The binder covered a mostly helical surface of its target, a thiamine-binding protein domain-containing protein from Alloscardovia. On this surface, tyrosines and aliphatic side chains lay among acidic and basic ones. The binder was a nanobody, numbered here sequentially along its chain, and it met the target with all three CDR loops and part of its framework.

Target sequence: MNNCSIAIQVLPMKVSDYIPDIDRVIYYLQDRFPDAQVTPFETVIEGEYDECMDALRQCALIASEHGSDDIIVNAKIAYGQILTSEEKTSKFMK

Starting nanobody sequence: QVQLVESGGGLVQPGGSLRLSCAASGFTFSEAMFNWYRQVPGQGLEWVTSITAKGFTDYADSVKGRFTVSRDNPKSTVSLQMNSLKPEDTGVYYCMAWVYEGEYEKHWGQGTQVTVSS

Here is the predicted structure of the unmutated complex.
Amino acid sequence: MNNCSIAIQVLPMKVSDYIPDIDRVIYYLQDRFPDAQVTPFETVIEGEYDECMDALRQCALIASEHGSDDIIVNAKIAYGQILTSEEKTSKFMK
Amino acid sequence: QVQLVESGGGLVQPGGSLRLSCAASGFTFSEAMFNWYRQVPGQGLEWVTSITAKGFTDYADSVKGRFTVSRDNPKSTVSLQMNSLKPEDTGVYYCMAWVYEGEYEKHWGQGTQVTVSS
Repeated sequence: MNNCSIAIQVLPMKVSDYIPDIDRVIYYLQDRFPDAQVTPFETVIEGEYDECMDALRQCALIASEHGSDDIIVNAKIAYGQILTSEEKTSKFMK
Repeated sequence: QVQLVESGGGLVQPGGSLRLSCAASGFTFSEAMFNWYRQVPGQGLEWVTSITAKGFTDYADSVKGRFTVSRDNPKSTVSLQMNSLKPEDTGVYYCMAWVYEGEYEKHWGQGTQVTVSS
């Protein structure tokens, strides 16, 4: 049962060509969490707490793989009996 | 031309082991991120594990502690060591690579069958 949601934003701070770093993280999150929601500001994953936190741990590492070495990761973490992204937003989409 | 070829699948008894290989060609292997997926009968495609270009690994909870992914950059090969196999591990196992060519593109192998049965 899903009890965790994390909104993740990766900010490579000292590179001009940071889009590949961000894209690599997004693709990793989508591979592991097929229902991940990509927005202009962040990627939202949903799952079990330990799975979500393992993925969060990887984000800075994956962003830095091609030489970037100043990575900020902003995360908003929800835990417990949470609403899914669809449940939170469905009334605005209809 | 990007090519991924899986091998090493087969029939094994519960508790046994198999080692899958994914041979890669047609791109800079050392810069690619790889995944293993499996197609379990009657279910959708399931992510199994990832290995990054620098060798960081991550695993689905269902295989953690039993499966080990590795890469051999000189041989352009990714391996999946599968230990303590269970019947629920039965499926077609696919190697997938994210290859950067101005943007990331996803490339799949054709799969290798793993069957765990008494």

Every structure and every effect on binding described here was computed, and none was measured. Each candidate carried one or two swaps in the nanobody and was compared with the parent, the best design up to that point.

## Candidate 1: M33F/F56Y

The M33F/F56Y pair was predicted to be damaging. In the parent, M33 of CDR1 rested against target Y28, and F56 of CDR2 against target L61. The candidate could not be placed reliably on the target. A rigid ring may have fitted poorly where flexible methionine had been, but the two swaps were not separated.

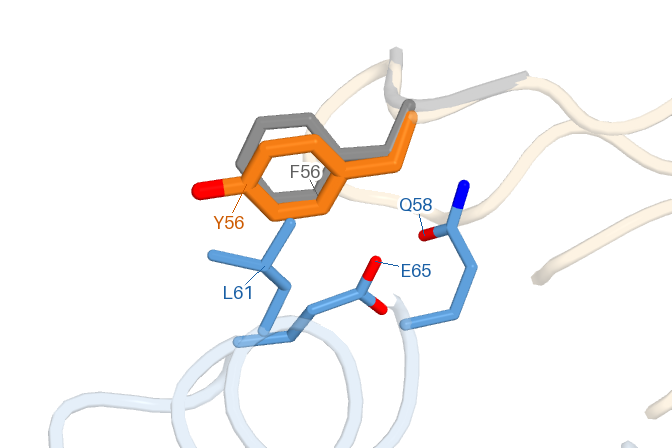
F56Y laid onto the parent's pose near target Q58, L61 and E65, with the old side chain gray, the new one orange and target residues blue. Dashes in these pictures mark polar contacts in a single prediction; the text goes by what most predictions agree on, which may be fewer bonds.

## Candidate 2: K54R/W98F

Predicted affinity was lower with K54R/W98F, and the modelled complex was uncertain. K54 in CDR2 had hydrogen-bonded to the backbone of target E65, while W98 in CDR3 had lain against target Y27 and hydrogen-bonded to target D31. Arginine keeps the positive charge, but phenylalanine lacks the indole NH, so a lost bond to D31 was one possible cause.

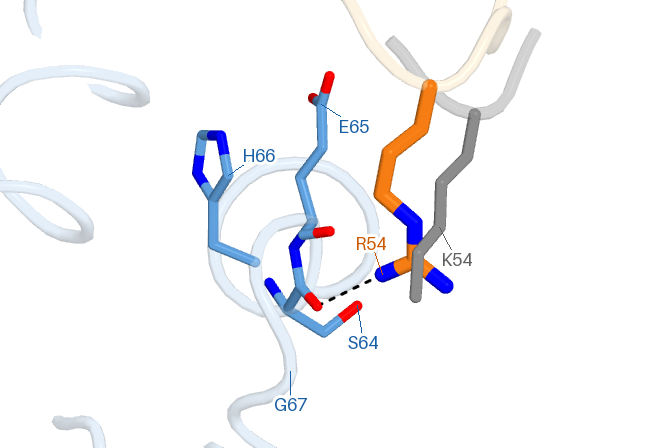
K54R beside target S64, E65, H66 and G67.

## Candidate 3: A53D

On its own, A53D was expected to reduce affinity. The backbone of this CDR2 alanine had formed a hydrogen bond with target E65. No dependable pose emerged, but a carboxylate brought so close to that glutamate would plausibly be repelled.

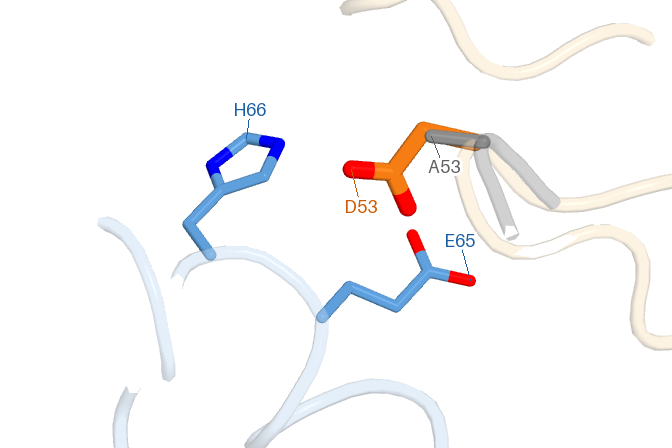
A53D superimposed on the parent's pose, next to target E65 and H66.

## Candidate 4: D58V

D58V lowered predicted affinity and left the binding mode unresolved. In CDR2, D58 had made a hydrogen bond to target Y28 and a salt bridge to target R32, while sitting near the like charge of target D54. Valine could replace neither bond, and its branched side chain may have been awkward in this partly charged niche.

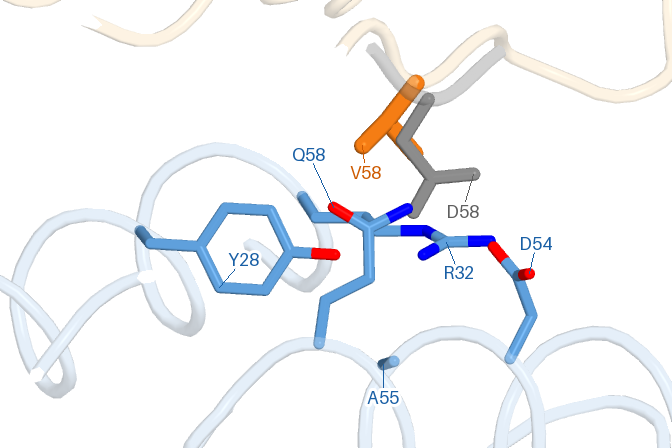
D58V among target Y28, R32, D54, A55 and Q58.

## Candidate 5: N35Q/D58Q

Two glutamines, N35Q/D58Q, were predicted to be damaging, with no trustworthy complex to inspect. N35 in CDR1 had hydrogen-bonded to target D31, and an extra methylene could have pushed its amide out of position. Glutamine at binder position 58 also gave up the salt bridge to target R32 and added bulk. Either swap could have been responsible.

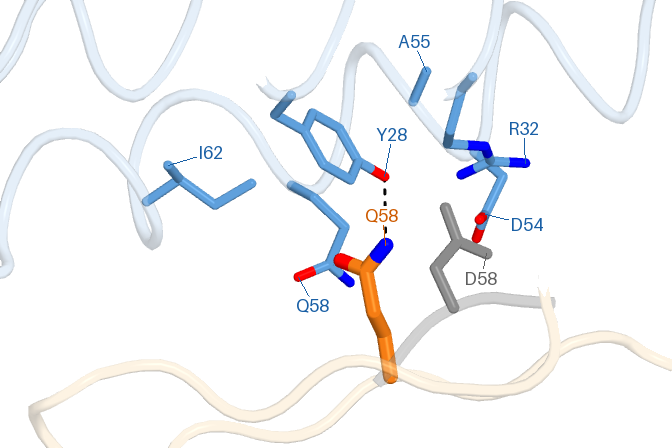
D58Q surrounded by target Y28, R32, D54, A55, Q58 and I62.

## Candidate 6: F56Y/D58G

The combination F56Y/D58G was expected to enhance affinity, and it became the parent. Y56 kept the contact with target L61 and also reached target E65, to which binder K54 gained a backbone hydrogen bond. G58 only grazed the target, giving up the bonds to Y28 and R32, and binder K64 lost its salt bridge to target D54.

The aspartate's bonds were therefore dispensable in this setting. Glycine may have removed repulsion from target D54 without crowding the niche as valine or glutamine might, although its effect could not be separated from that of the tyrosine.

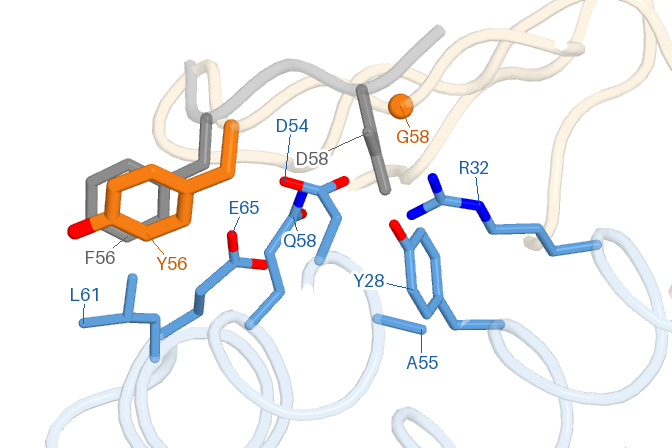
D58G and F56Y with target Y28, R32, D54, A55, Q58, L61 and E65.

## Candidate 7: A53P/W98F

With A53P/W98F, predicted affinity was much lower and no credible pose was found. Proline has no backbone NH and restricts loop shape, so it may have disrupted the bond from binder position 53 to target E65. Phenylalanine again removed the group with which W98 bonded to target D31. The loss could not be divided between them.

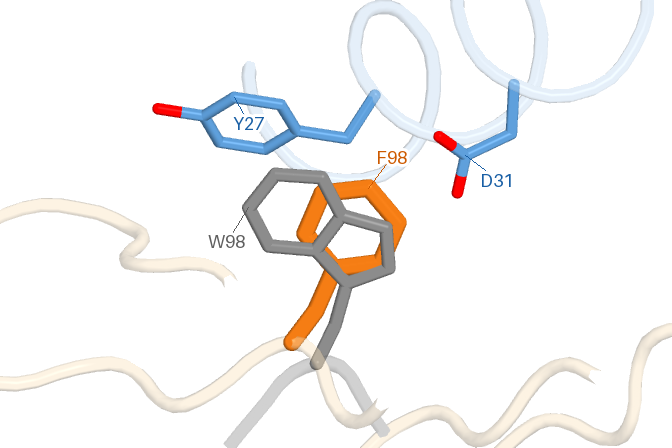
W98F beside target Y27 and D31.

## Candidate 8: S50I/Y59R

S50I/Y59R, both in CDR2, was predicted to be tolerated, with about the same affinity, so the parent was kept. I50 touched target Y28 as serine had. Y59 had been marginal to the interface, and R59 brought a positive charge near target R32. Meanwhile, binder T52 gained contact with Y28, and binder K64 traded its proximity to R32 for a salt bridge with target E51. These gains and the new repulsion may have cancelled.

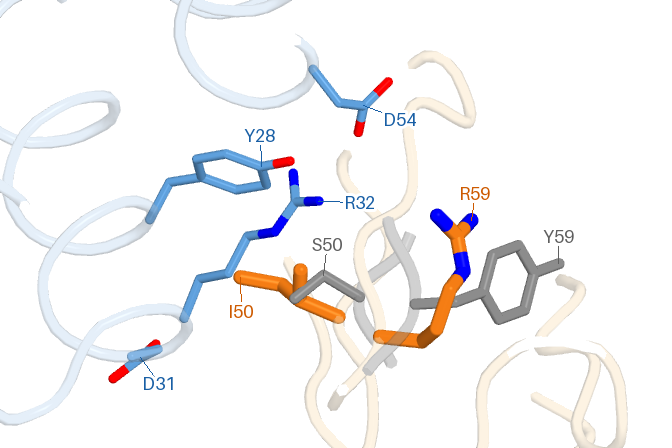
S50I and Y59R near target Y28, D31, R32 and D54.

## Candidate 9: G58N/Y104L

G58N/Y104L was expected to reduce affinity sharply, and its placement on the target was unreliable. Y104 in CDR3 had spread over target P20, R24 and Y27 and hydrogen-bonded to R24. Leucine offers neither the flat ring nor the hydroxyl. Asparagine also refilled the space that glycine had opened, so both swaps were suspect.

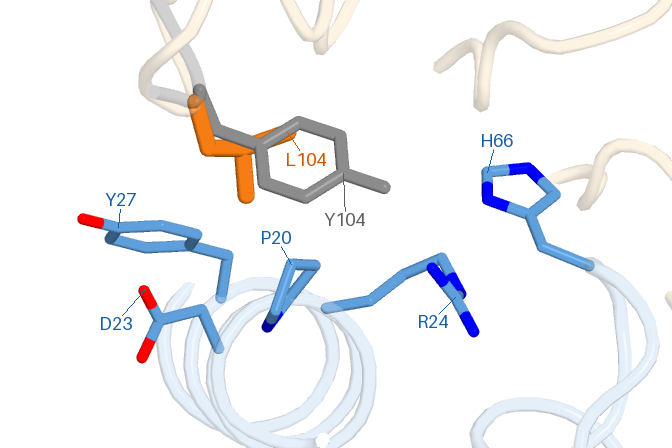
Y104L overlaid on the parent's pose, with target P20, D23, R24, Y27 and H66.

## Candidate 10: K54S/Y100F

Predicted affinity fell steeply with K54S/Y100F. K54 had lain along target E65, and Y100 in CDR3 had touched target P20. Serine removed a long, positive side chain beside an acid, whereas phenylalanine removed only a hydroxyl. The first was the larger chemical change, but without a settled pose or separate swaps the cause remained open.

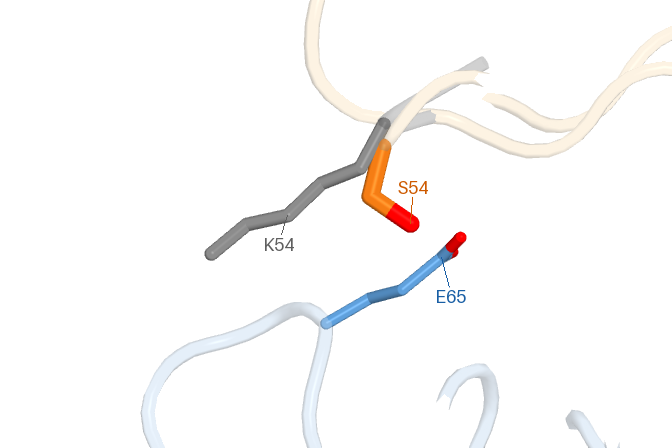
K54S placed on the parent's pose beside target E65.

## Candidate 11: T57L

The single CDR2 swap T57L was predicted to be advantageous and was carried forward. Like threonine, leucine bonded to target Q58 through its backbone, so the differences lay elsewhere. Binder M33 gained contact with target Y27, T52 with target Y28, and K64 formed a salt bridge to target E51. Binder T52 and W98 no longer pressed against target E65 and D31, respectively, though their hydrogen bonds remained. The benefit probably came from a small resettling of the interface.

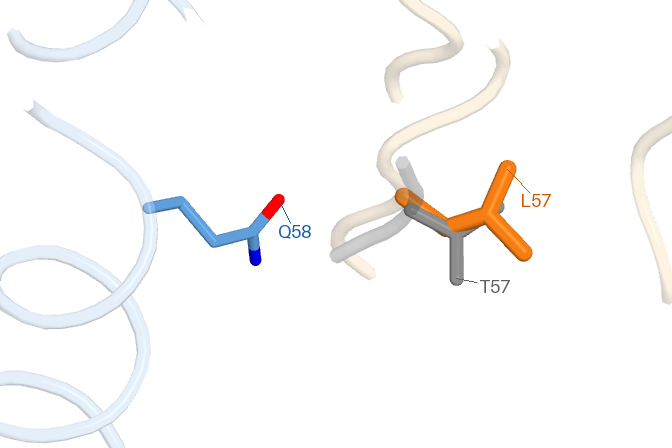
T57L next to target Q58.

## Candidate 12: Y56E

Y56E was predicted to be severely damaging. The binder's tyrosine had by now covered target L61, I62 and E65. Glutamate replaced that broad ring with a charge near two aliphatic residues and another acid. No convincing complex was obtained, and lost coverage or repulsion offered only a tentative explanation for this parent.

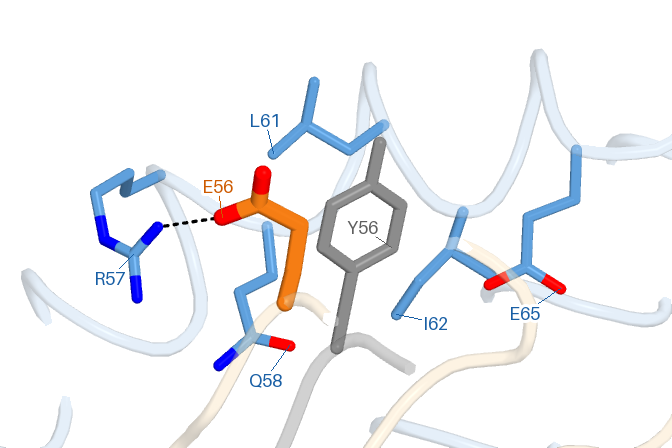
Y56E with target R57, Q58, L61, I62 and E65.

## Candidate 13: W98D

For W98D, predicted affinity was far lower and the pose indeterminate. Tryptophan had supplied both a ring against target Y27 and a hydrogen bond to target D31. Aspartate probably lost both and set one negative charge against another. Because this swap came alone, it tied the loss directly to binder position 98.

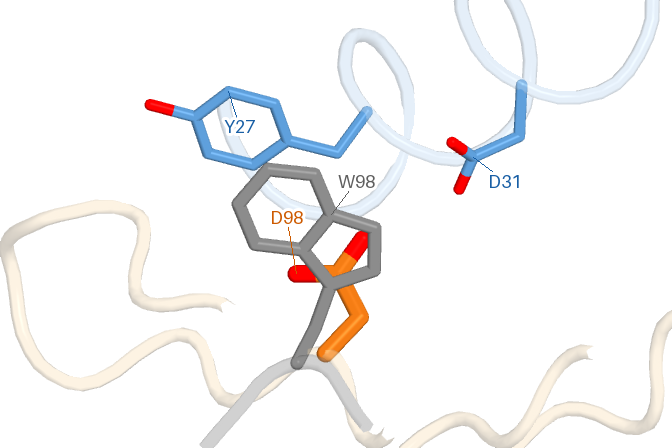
W98D modelled onto the parent's pose, facing target Y27 and D31.

## Candidate 14: T52V/Y104H

A large reduction in affinity was expected from T52V/Y104H, which yielded no well-defined complex. T52 in CDR2 had touched target Y28 and I62 and hydrogen-bonded to target E65. Valine has nearly the same shape but no hydroxyl for that bond. Histidine, shorter than tyrosine, may not have spanned target P20, R24 and Y27. Neither swap was tested alone.

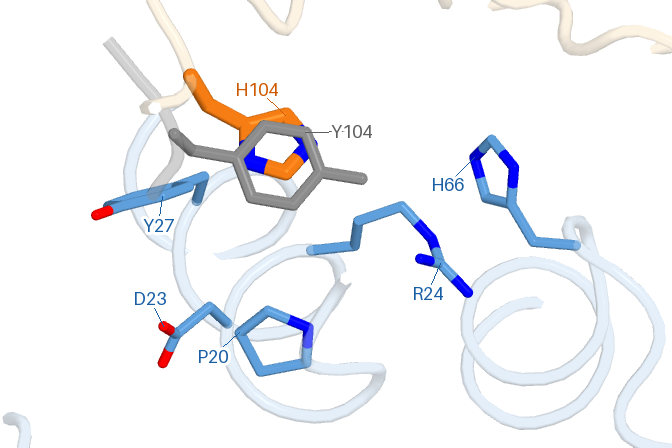
Y104H near target P20, D23, R24, Y27 and H66.

## Candidate 15: A53L

Predicted affinity was higher with A53L, which became the new parent. Leucine preserved the backbone hydrogen bond to target E65 and added side-chain contacts with target R24 and E65. Binder E31 also gained a hydrogen bond to target H66. Long charged side chains have nonpolar stems, and leucine probably nestled against these without aspartate's charge or proline's backbone constraint.

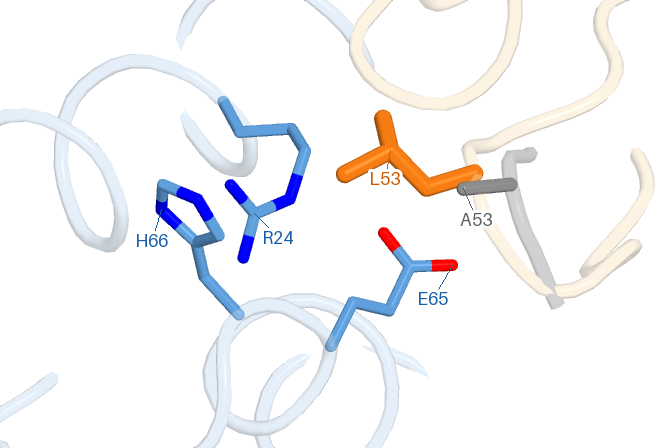
A53L alongside target R24, E65 and H66.

## Candidate 16: Y104F

Y104F was expected to reduce affinity. The ring still lay on target P20, R24 and Y27 and now touched target D23, but the hydrogen bond to R24 was gone. Binder M33 also lost its contacts with target Y27 and Y28. Since only a hydroxyl had been removed, that group seemed to help position the nanobody beyond its immediate surroundings.

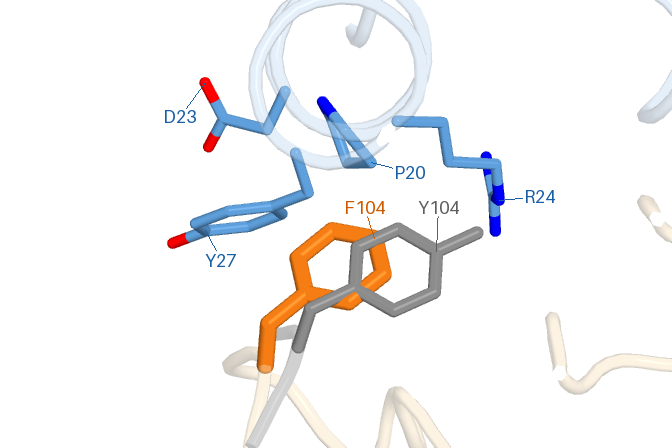
Y104F against target P20, D23, R24 and Y27.

## Candidate 17: L53P/Y100E

Together, L53P/Y100E were predicted to be highly damaging, and the model gave no firm binding mode. Proline removed leucine's reach toward target R24 and endangered the backbone bond to target E65. Glutamate replaced the ring on target P20 with a charged group. Either change might have been enough.

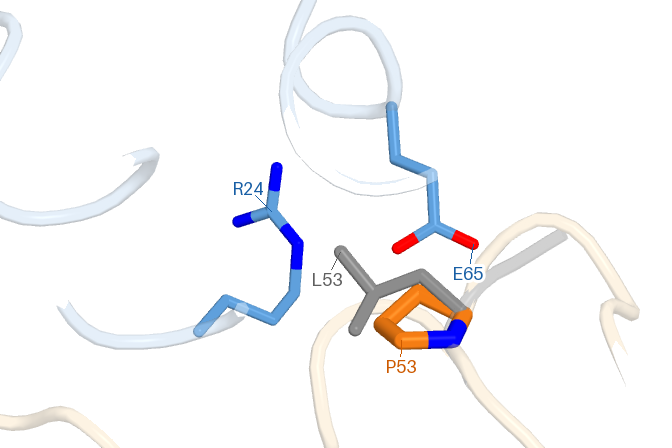
L53P set onto the parent's pose, near target R24 and E65.

## Candidate 18: Y56E/E101D

Y56E/E101D was expected to enhance affinity, and both swaps were retained. E56 formed a salt bridge with target R57 and a hydrogen bond with target Q58. It still touched target L61 and I62 but no longer E65. Binder position 101, in CDR3, made no persistent target contact with either acid.

Y56E alone had caused a large predicted loss in candidate 12, so glutamate was not simply preferable to tyrosine. The two candidates differed by A53L and E101D, and one or both may have favored a pose in which the carboxylate reached R57. The contacts did not reveal how.

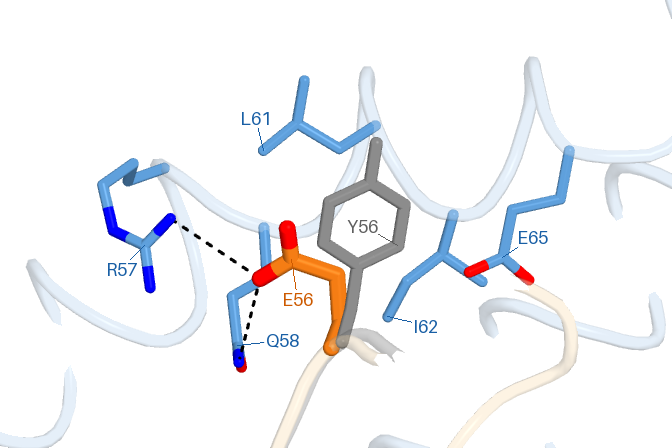
Y56E in this candidate, with target R57, Q58, L61, I62 and E65.

## Candidate 19: Y100S

Y100S gave a much lower predicted affinity, and the parent stood. The tyrosine's only steady partner had been target P20, yet without it the nanobody could not be positioned with confidence. Aromatic rings stack well against proline, and serine was probably too small to do so. Tyrosine may also have supported the shape of CDR3.

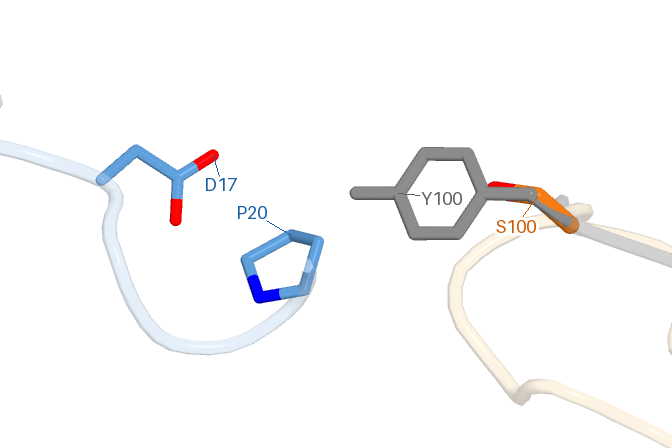
Y100S mapped onto the parent's pose, near target D17 and P20.

## The design and its target

The best design was candidate 18, which differed from the start by A53L/F56E/T57L/D58G/E101D. Its predicted affinity was far higher, and its interface was modelled with confidence.

Final nanobody sequence: QVQLVESGGGLVQPGGSLRLSCAASGFTFSEAMFNWYRQVPGQGLEWVTSITLKGELGYADSVKGRFTVSRDNPKSTVSLQMNSLKPEDTGVYYCMAWVYDGEYEKHWGQGTQVTVSS

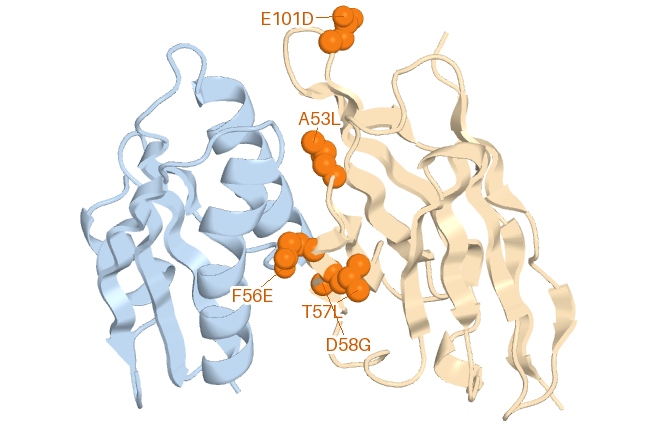
The whole final complex, with the target pale blue, the binder pale orange and side chains that differ from the start shown as orange spheres.

The predictions favored large aromatic residues in CDR3: W98 against target Y27 and bonded to D31, Y100 on target P20, and Y104 with its hydroxyl bonded to target R24. Binder N35 and Y37 also bonded to target D31, W47 lay against target D31 and R32, and M33 covered target R24, Y27 and Y28, although these roles were not tested singly.

In CDR2, the predictions favored leucine at binder position 53, flanked by T52 and K54, with all three hydrogen-bonded to target E65. They also favored leucine at binder position 57 and, on evidence from a paired swap, glycine at 58. Glutamate at binder position 56 paired with target R57 and Q58, but was predicted to help only in the presence of L53 and D101.

The changes to avoid, by these predictions, were aspartate at binder position 53 or 98, valine at 58, serine at 100 and removal of the hydroxyl at 104. Proline at binder position 53 and phenylalanine at 98 were also disfavored, though each appeared only alongside another swap.